Mutating an antibody Fv against a YdhG-like protein

The target was a YdhG-like domain-containing protein from Bacillota, and the sequence used may represent just one domain of it.

Target sequence: MEKDIIDEYIQNQDENVQEILVNVRKIIETALPEFTISLAYGMPTYKSKRNLIHFAANKNHLGVYPTPKVIEAFSDELKEYKTSKGAVQFPYNKPIPYELIGKMAKYSYDLYTR

The binder was an antibody Fv, made of a heavy and a light variable domain.

Starting design: VH: QVQLQESGPGLVKPSETLSLTCTVSGGSEDGYWIYWGWIRQPPGKGLEWIGSIDVQLDPNYNPSLKSRVTISVDTSKNQFSLKMNSMTAADTAVYYCAREDVLETEEDEEFEEEEESYWGQGTLVTVSS VL: QSALTQPPSVSGAPGQRVAISCTGSSANINSETELHWYQQLPRTAPKLLIYGNNQRHSGVPDRFSGSQSGTSASLVITGLQPEDEADYFCQSYDFVKNAAVFGTGTKVTVL

Here is the predicted structure of the unmutated complex.
Amino acid sequence: MEKDIIDEYIQNQDENVQEILVNVRKIIETALPEFTISLAYGMPTYKSKRNLIHFAANKNHLGVYPTPKVIEAFSDELKEYKTSKGAVQFPYNKPIPYELIGKMAKYSYDLYTR
Amino acid sequence: QVQLQESGPGLVKPSETLSLTCTVSGGSEDGYWIYWGWIRQPPGKGLEWIGSIDVQLDPNYNPSLKSRVTISVDTSKNQFSLKMNSMTAADTAVYYCAREDVLETEEDEEFEEEEESYWGQGTLVTVSS
Amino acid sequence: QSALTQPPSVSGAPGQRVAISCTGSSANINSETELHWYQQLPRTAPKLLIYGNNQRHSGVPDRFSGSQSGTSASLVITGLQPEDEADYFCQSYDFVKNAAVFGTGTKVTVL
Repeated sequence: MEKDIIDEYIQNQDENVQEILVNVRKIIETALPEFTISLAYGMPTYKSKRNLIHFAANKNHLGVYPTPKVIEAFSDELKEYKTSKGAVQFPYNKPIPYELIGKMAKYSYDLYTR
Repeated sequence: QVQLQESGPGLVKPSETLSLTCTVSGGSEDGYWIYWGWIRQPPGKGLEWIGSIDVQLDPNYNPSLKSRVTISVDTSKNQFSLKMNSMTAADTAVYYCAREDVLETEEDEEFEEEEESYWGQGTLVTVSS
Repeated sequence: QSALTQPPSVSGAPGQRVAISCTGSSANINSETELHWYQQLPRTAPKLLIYGNNQRHSGVPDRFSGSQSGTSASLVITGLQPEDEADYFCQSYDFVKNAAVFGTGTKVTVL
């Protein structure tokens, strides 16, 4: 089978972040009961009825875009990270909280598919 | 209603630097922006994407222009800027700023999202001695 | 870098159907990419017409439709009206170049 668009995205990133992106992909896809993928806004995107969560390899951080409602719902867990409306930054020089990312993905799914 | 307006010099000398600013007026209480971009169109020709910046302020540039382009946002002033070095006659074009917003509405405890694309009117930049 | 390829012009009489092709490569048009269409009336900025290959933007008449197959996309206008005379551009994202890319543009003339 051909590589999908998220595989292509990851392979085009710096080698030092590729493992992080593979792990992000794994945790999101484990958390989501059903999804399709695309490249929206140049970012790996998971959809079920609507866009649920995006991620991106930014210069100094992993960007995760789980929507404003999800950011609000996880404000306590995200208090040590830089956030904006609909997005959060996970610096590469700190451990990436993969389980938290998975919980945000699942919460987005539960919020927007029901 | 969100409106975008480009401002800057209409004439630039060869080898000099172009600086443009995109200013937002009006607003939507029900939405948020996801990225801003600069696009240009030489007279009588097609559209060329210059670059964009997302809500996390991480820029992305057209590879053919990347070495001479800088894009930035000043969120406190609602301003989006383009700086392009080493201008030549080939850079003569109408320059547009554009912004993608997500509009969220809540109806019967369900959320609906719509994508909106806003463009400025464009500003002609001529590169001539 | 390289633009998506569109015919330079198409024409039709009022009420007729016209189709505009947009041809790229697997790096910028495939089953997982999202392709958009813009309408540009004379001396105005482009406006979004179709997003996500086939979704009409708010307020766009249903006589406009989009589709994607293989490395190509198509915009179809049925029931052509005089106000449809404009330039039309497709736009996609090239995931090899990490860049947005526009089509070469098509002028629609209403006879």

All structures here were computer models, and all binding outcomes were predicted from them rather than measured. Binder residues carry the prefix H: or L: for the heavy or light chain, and target residues have no prefix. Numbering is sequential along each chain and follows no antibody scheme.

In the starting design, H:Y32 of CDR-H1 lay against P68 and K85, while H:I34 and H:Y35 met the target loop residue Y41. CDR-H2 gathered around Y65, with H:D54 and H:Q56 hydrogen bonding to it, and H:D58 reached N58 and K59. The long, acidic CDR-H3 placed H:F111 on the helical residues K69, L111 and Y112, set H:E113 beside R50, and hydrogen bonded to Y41 through H:E115.

On the light chain, L:E32 of CDR-L1 rested against D4, I5 and I37, and L:E34 engaged the strand residues S38 and K47. In CDR-L3, L:Y93 covered L39 and G42, and L:F95 leaned on I5 and E8 in the target's first helix. Each trial was made on, and compared with, the best design so far, called the working design.

1. H:V55F in CDR-H2 and H:F111Y in CDR-H3 were together predicted to be severely damaging. The valine had sat against Y65, and the phenylalanine against K69, L111 and Y112. The variant could not be placed reliably on the target, so its new contacts were unknown. A phenyl ring needs much more room than valine, and a buried tyrosine hydroxyl needs a partner, but this trial could not distinguish those possible costs.

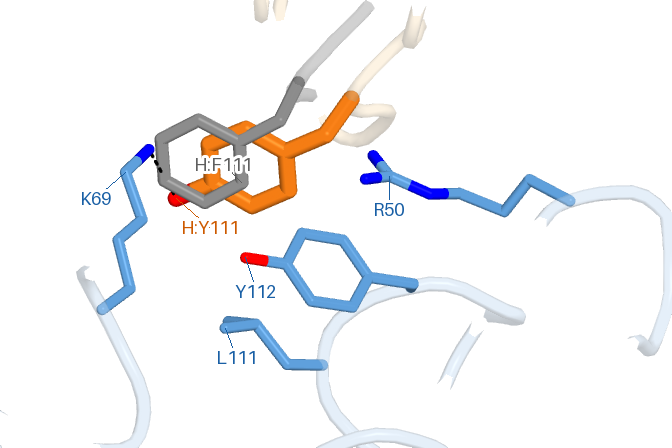
H:F111Y is shown with the old side chain in gray, the new one in orange, and target residues R50, K69, L111 and Y112 in blue. Each close-up shows one of several predicted models, with close polar atoms joined by dashes; a bond that most other predictions lack is treated as absent in the text.

2. H:G31D in CDR-H1 was predicted to be tolerated, with no real gain, and was not kept. Glycine had only grazed K85, whereas the aspartate residue hydrogen bonded to it through its backbone. Elsewhere, H:E100 met Y41, and H:Q56 exchanged its contacts with N58 and A87 for a hydrogen bond to Q89. The added carboxylate formed no salt bridge with the lysine, which may be why it brought so little.

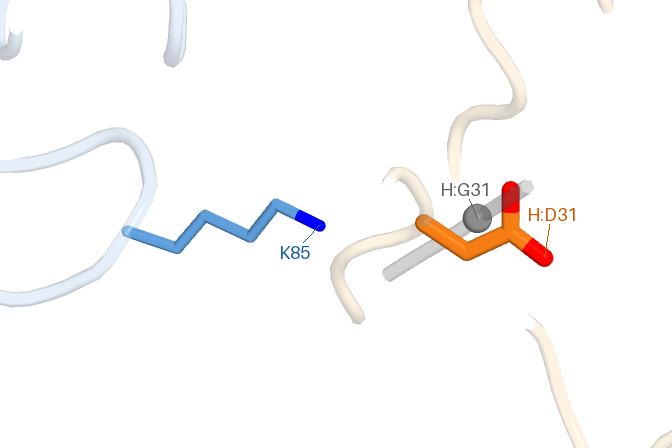
H:G31D is shown beside target residue K85.

3. For L:Y93V with L:F95S, both in CDR-L3, the predicted effect was negative. The tyrosine had covered L39 and G42, while the phenylalanine had touched I5 and E8 and hydrogen bonded to N12 through its backbone. No dependable model of the new complex emerged. Replacing both rings with small side chains, one of them polar, plausibly left too little nonpolar surface to cover I5 and L39.

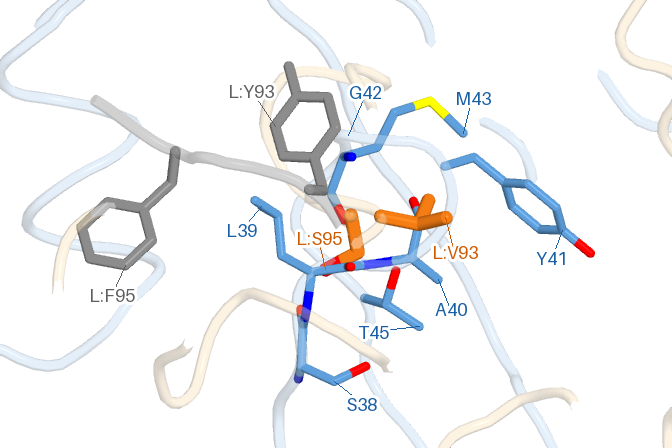
L:Y93V and L:F95S are laid onto the earlier design's pose, near target residues S38 through M43 and T45.

4. L:Y93Q and L:F95Y, at the same positions, were predicted to be damaging. The binding geometry was again uncertain. Glutamine put a flexible, polar amide where a flat ring had met L39 and G42, and tyrosine added a hydroxyl to the ring that had faced I5 and E8. Either could have been responsible, although loss of the L:Y93 ring was common to this trial and the previous one.

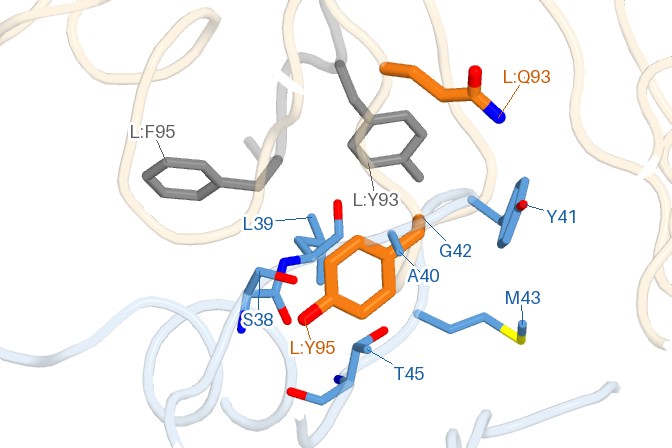
L:Y93Q and L:F95Y are superimposed on the earlier design's pose, with target residues including L39, Y41 and G42.

5. Pairing H:F111W with L:Y93F had a negative predicted effect. Both positions stayed aromatic, but tryptophan enlarged the ring that had fitted against K69, L111 and Y112, and phenylalanine removed the hydroxyl from the ring over L39 and G42. With no trustworthy placement of the variant, contacts could not explain the result. Aromatic character at both sites was apparently not sufficient.

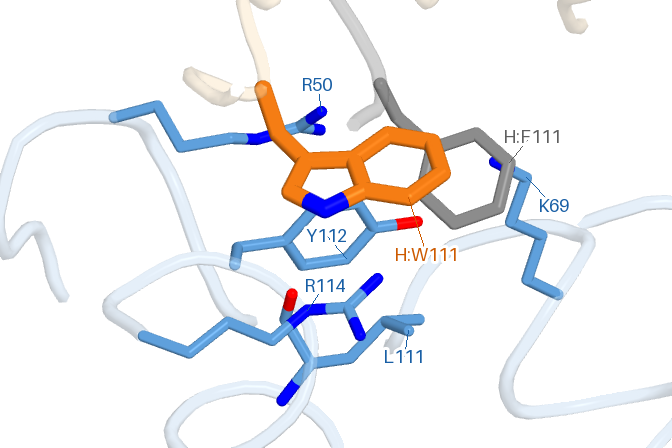
H:F111W is shown among target residues R50, K69, L111, Y112 and R114.

6. H:F111L combined with L:Y93N was predicted to be damaging. Leucine still reached Y112 but no longer K69 or L111, and asparagine kept G42 but lost L39. Nearby, L:E34 let go of S38 and L:E32 of D4, while H:Q56 gained a backbone hydrogen bond to Q89. Each smaller side chain covered only part of its former patch, suggesting that broad rings suited these surfaces. The starting design remained the working design.

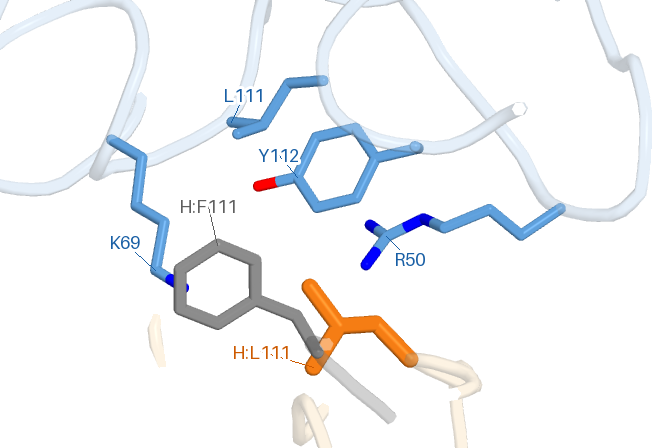
H:F111L is shown with target residues R50, K69, L111 and Y112.

7. The predicted effect of H:G31R was negative. Like glycine, arginine made only glancing contact with K85. Around it, H:D30 gained a salt bridge to K85, H:Y32 reached T67, and H:W33 replaced H:I34 against Y41. Farther away, H:F111 lost L111 and L:E34 lost its salt bridge to K47. A long, positive side chain may have been a poor neighbor for a lysine, which would fit the tolerance of aspartate here.

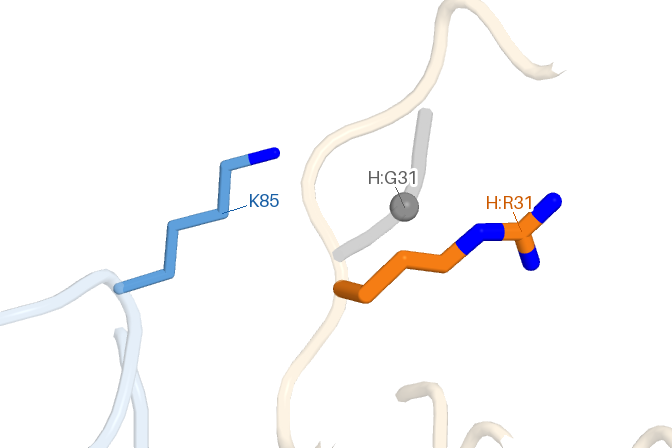
H:G31R is shown near target residue K85, with the old binder laid onto the new pose.

8. H:G31S in CDR-H1 and H:V102L in CDR-H3 were predicted to be advantageous, and both entered the working design. Serine remained at the fringe of K85, while leucine reached Y41 from a position where valine had made no lasting contact. H:W33 settled against Y41 and M43, and H:Y32 met G86. In exchange, H:I34 left Y41, and H:D54 and H:V55 left Y65. Better nonpolar enclosure of Y41 was a reasonable explanation, but neither mutation was tested alone.

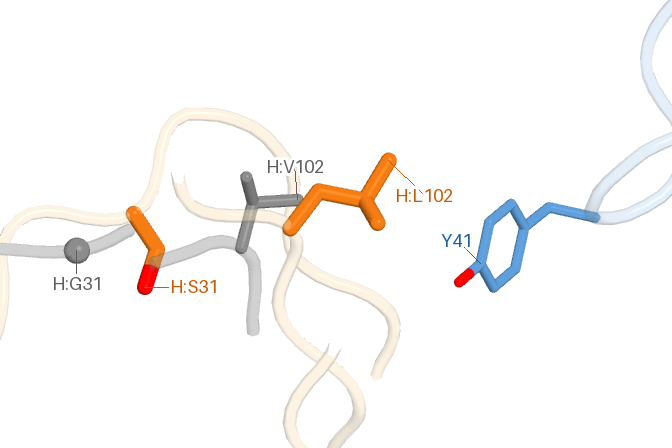
H:G31S and H:V102L are shown with target residue Y41, with the old binder laid onto the new pose.

9. H:D30E in CDR-H1 with L:K97L in CDR-L3 was predicted to be neutral, and the pair was not carried forward. The aspartate had held K85 through a salt bridge and a backbone hydrogen bond, whereas the longer glutamate hardly met it. Neither lysine nor leucine at light position 97 engaged the target steadily. A new hydrogen bond from H:Q56 to N58 and contact between L:E34 and A40 may have offset the loss.

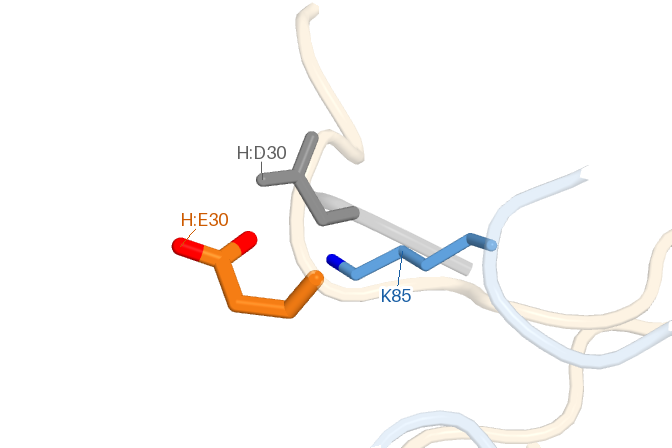
H:D30E is shown next to target residue K85.

10. L:E32N in CDR-L1 was predicted to be damaging. Glutamate had rested against D4, I5 and I37 and hydrogen bonded to the I5 backbone, despite lying near the negative charge of D4. Asparagine kept I5, I37 and a main-chain hydrogen bond with L39, but lost D4 and bonded to the backbone of I37 instead of I5. Removing the like-charge pairing was thus not enough to help, and the contacts gave no clear reason for the decline.

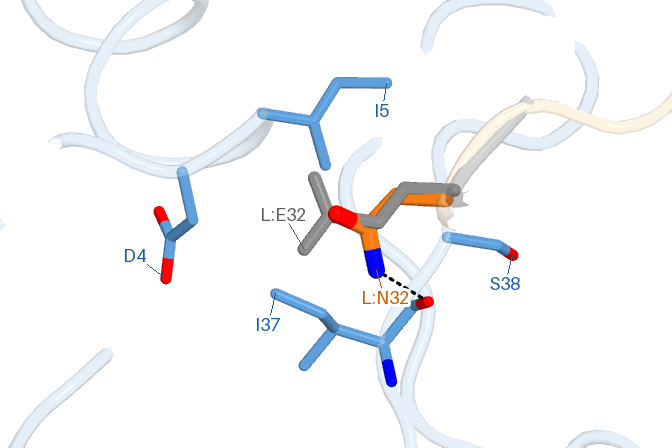
L:E32N is shown with target residues D4, I5, I37 and S38.

11. L:E34G, also in CDR-L1, had a negative predicted effect. Glutamate had lain against S38 and hydrogen bonded to it, while glycine made no stable contact. L:E32 also lost D4 and its bond to the I5 backbone. On the heavy chain, H:Y32 gained a hydrogen bond and H:E113 a salt bridge to R50, but these apparently did not compensate. The glutamate probably helped hold CDR-L1 against the target strand.

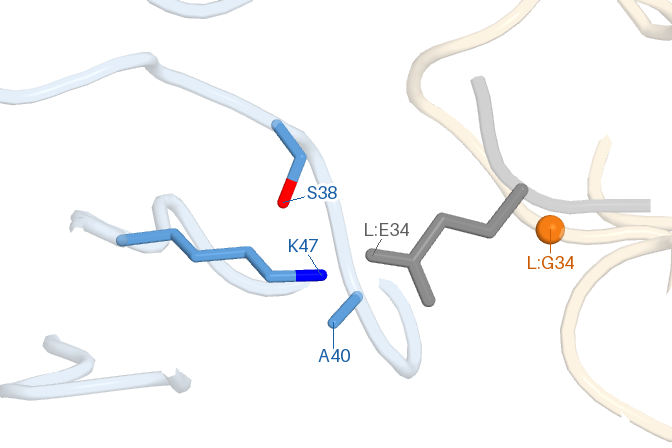
L:E34G is shown with target residues S38, A40 and K47.

12. L:N30D in CDR-L1 was predicted to be strongly damaging. Neither residue had a persistent contact with the target, but L:E32 lost D4 and L:E34 lost its hydrogen bond to S38, while H:Q56 gained one to N58. These shifts hardly accounted for so large an effect. One possibility was that another negative charge unsettled an already acidic loop facing the acidic region around D4 and E8.

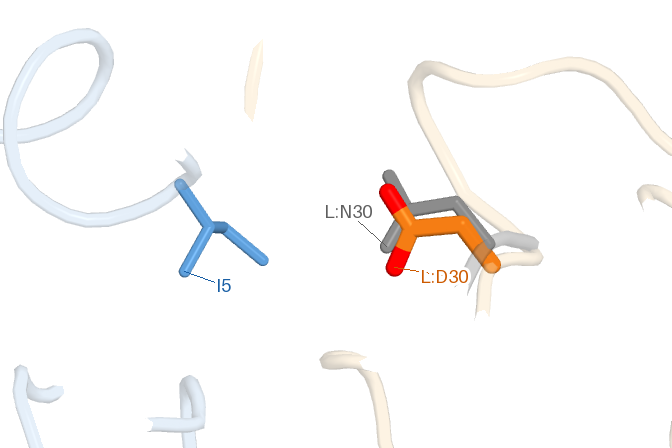
L:N30D is shown near target residue I5.

13. For L:E32G together with L:F95V, the predicted effect was positive, and both joined the working design. Glycine gave up the contacts with D4, I5 and I37, including the like-charge pairing, and kept only the main-chain bond with L39. Valine lost phenylalanine's backbone bond to N12 but retained I5 and E8 and added Y9 and L39, so the compact, branched side chain seemed to nestle better between helix and strand. Elsewhere, H:E113 formed a salt bridge with R50, L:E34 met A40, and H:L102 left Y41. The benefit could not be assigned to either mutation alone.

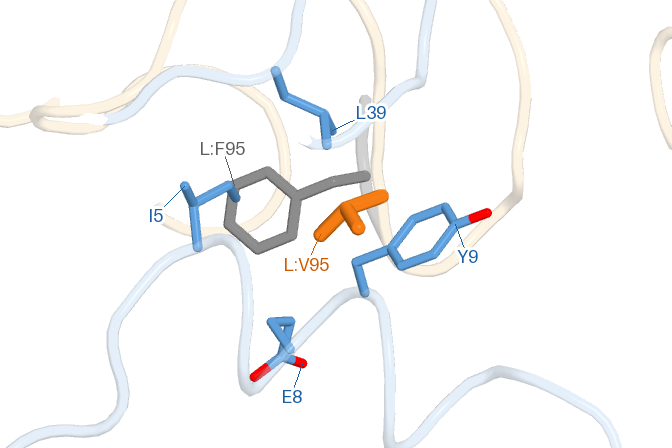
L:F95V is shown among target residues I5, E8, Y9 and L39.

14. L:N98Q in CDR-L3 was predicted to be advantageous and was adopted. Asparagine had made no consistent contact, whereas glutamine lay against N12 and hydrogen bonded to its backbone. The two side chains end in the same amide, but glutamine is longer by one methylene group. That extra reach probably brought the amide to the target helix, and it did so without disturbing other contacts.

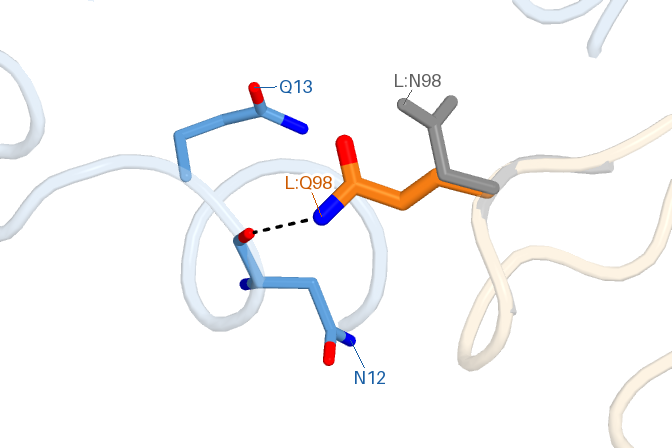
L:N98Q is shown beside target residues N12 and Q13.

15. H:F111Y with L:G32L was predicted to be tolerated but no better, so the working design stood. Tyrosine occupied the same K69, L111 and Y112 patch as phenylalanine, and H:E113 gained packing against N51. Leucine kept the main-chain bond with L39 and restored contact with D4, I5 and I37, yet the added contact brought no net benefit. The tolerance of tyrosine pointed to H:V55F as the likelier problem in trial 1, although the surrounding sequence differed.

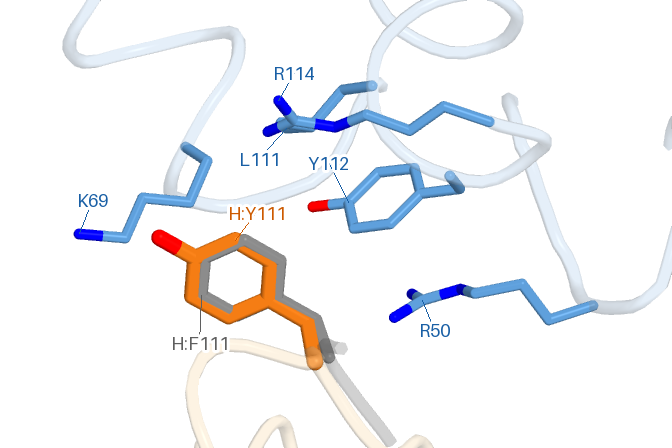
H:F111Y is shown with target residues R50, K69, L111, Y112 and R114.

16. H:E113Y in CDR-H3 and L:E34D in CDR-L1 had a strongly negative predicted effect. Tyrosine lay against N51 and kept a hydrogen bond to it, but lost glutamate's packing and salt bridge with R50. The H:E104 salt bridge to R50 also disappeared, as did packing between H:Q56 and H61. The shorter aspartate preserved the salt bridge to K47 but no longer reached S38 or A40. Lost charge pairing at R50 and lost reach along the strand could both have contributed.

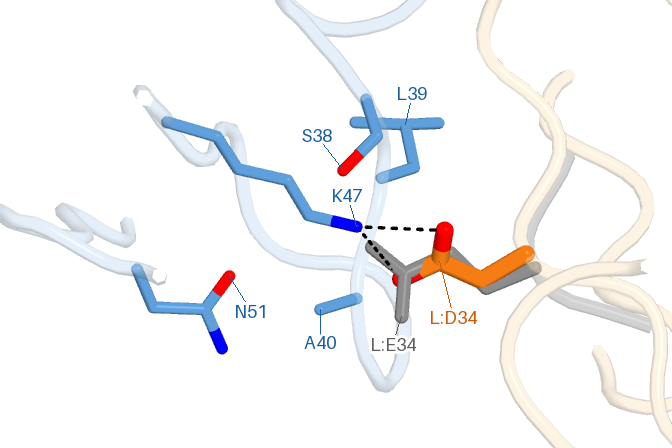
L:E34D is shown with target residues S38, L39, A40, K47 and N51.

The best design overall was the one from trial 14, carrying H:G31S, H:V102L, L:E32G, L:F95V and L:N98Q. It was predicted to be far better than the starting design, and its interface was modeled with confidence.

Final design: VH: QVQLQESGPGLVKPSETLSLTCTVSGGSEDSYWIYWGWIRQPPGKGLEWIGSIDVQLDPNYNPSLKSRVTISVDTSKNQFSLKMNSMTAADTAVYYCAREDLLETEEDEEFEEEEESYWGQGTLVTVSS VL: QSALTQPPSVSGAPGQRVAISCTGSSANINSGTELHWYQQLPRTAPKLLIYGNNQRHSGVPDRFSGSQSGTSASLVITGLQPEDEADYFCQSYDVVKQAAVFGTGTKVTVL

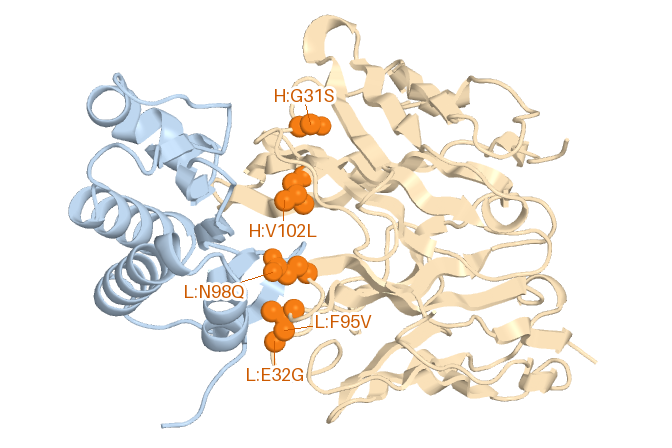
The whole final complex is shown with the target in pale blue, the binder in pale orange, and the side chains that differ from the start as orange spheres.

On the light chain, the predictions favored a close fit to the target's first helix and the strand around L39. That meant keeping L:Y93 over L39 and G42, a compact nonpolar L:V95 against I5, Y9 and L39, and an amide long enough to reach N12, as in L:Q98. They also favored the long acid L:E34, which spanned S38, A40 and K47. Alongside L:V95, light position 32 needed no side chain, since its bond to L39 came from the backbone.

On the heavy chain, the favored design had a six-membered aromatic ring at position 111 against K69, L111 and Y112, and the acids H:E104 and H:E113 paired with R50. Y41 was met by the rings of H:W33 and H:Y35 and by hydrogen bonds from H:E100 and H:E115. H:Y32 covered P68 and K85, and H:D54 and H:Q56 supplied polar contacts around Y65. Most of these residues were never mutated, so their importance was inferred from the model alone.

The predictions argued against aspartate at L:N30, asparagine at light position 32, arginine at heavy position 31, and removing the L:E34 side chain. Less certainly, because the mutations came in pairs, they also disfavored added bulk at H:V55, replacing L:Y93, leucine or tryptophan at H:F111, shortening L:E34 to aspartate, and giving up the charge of H:E113.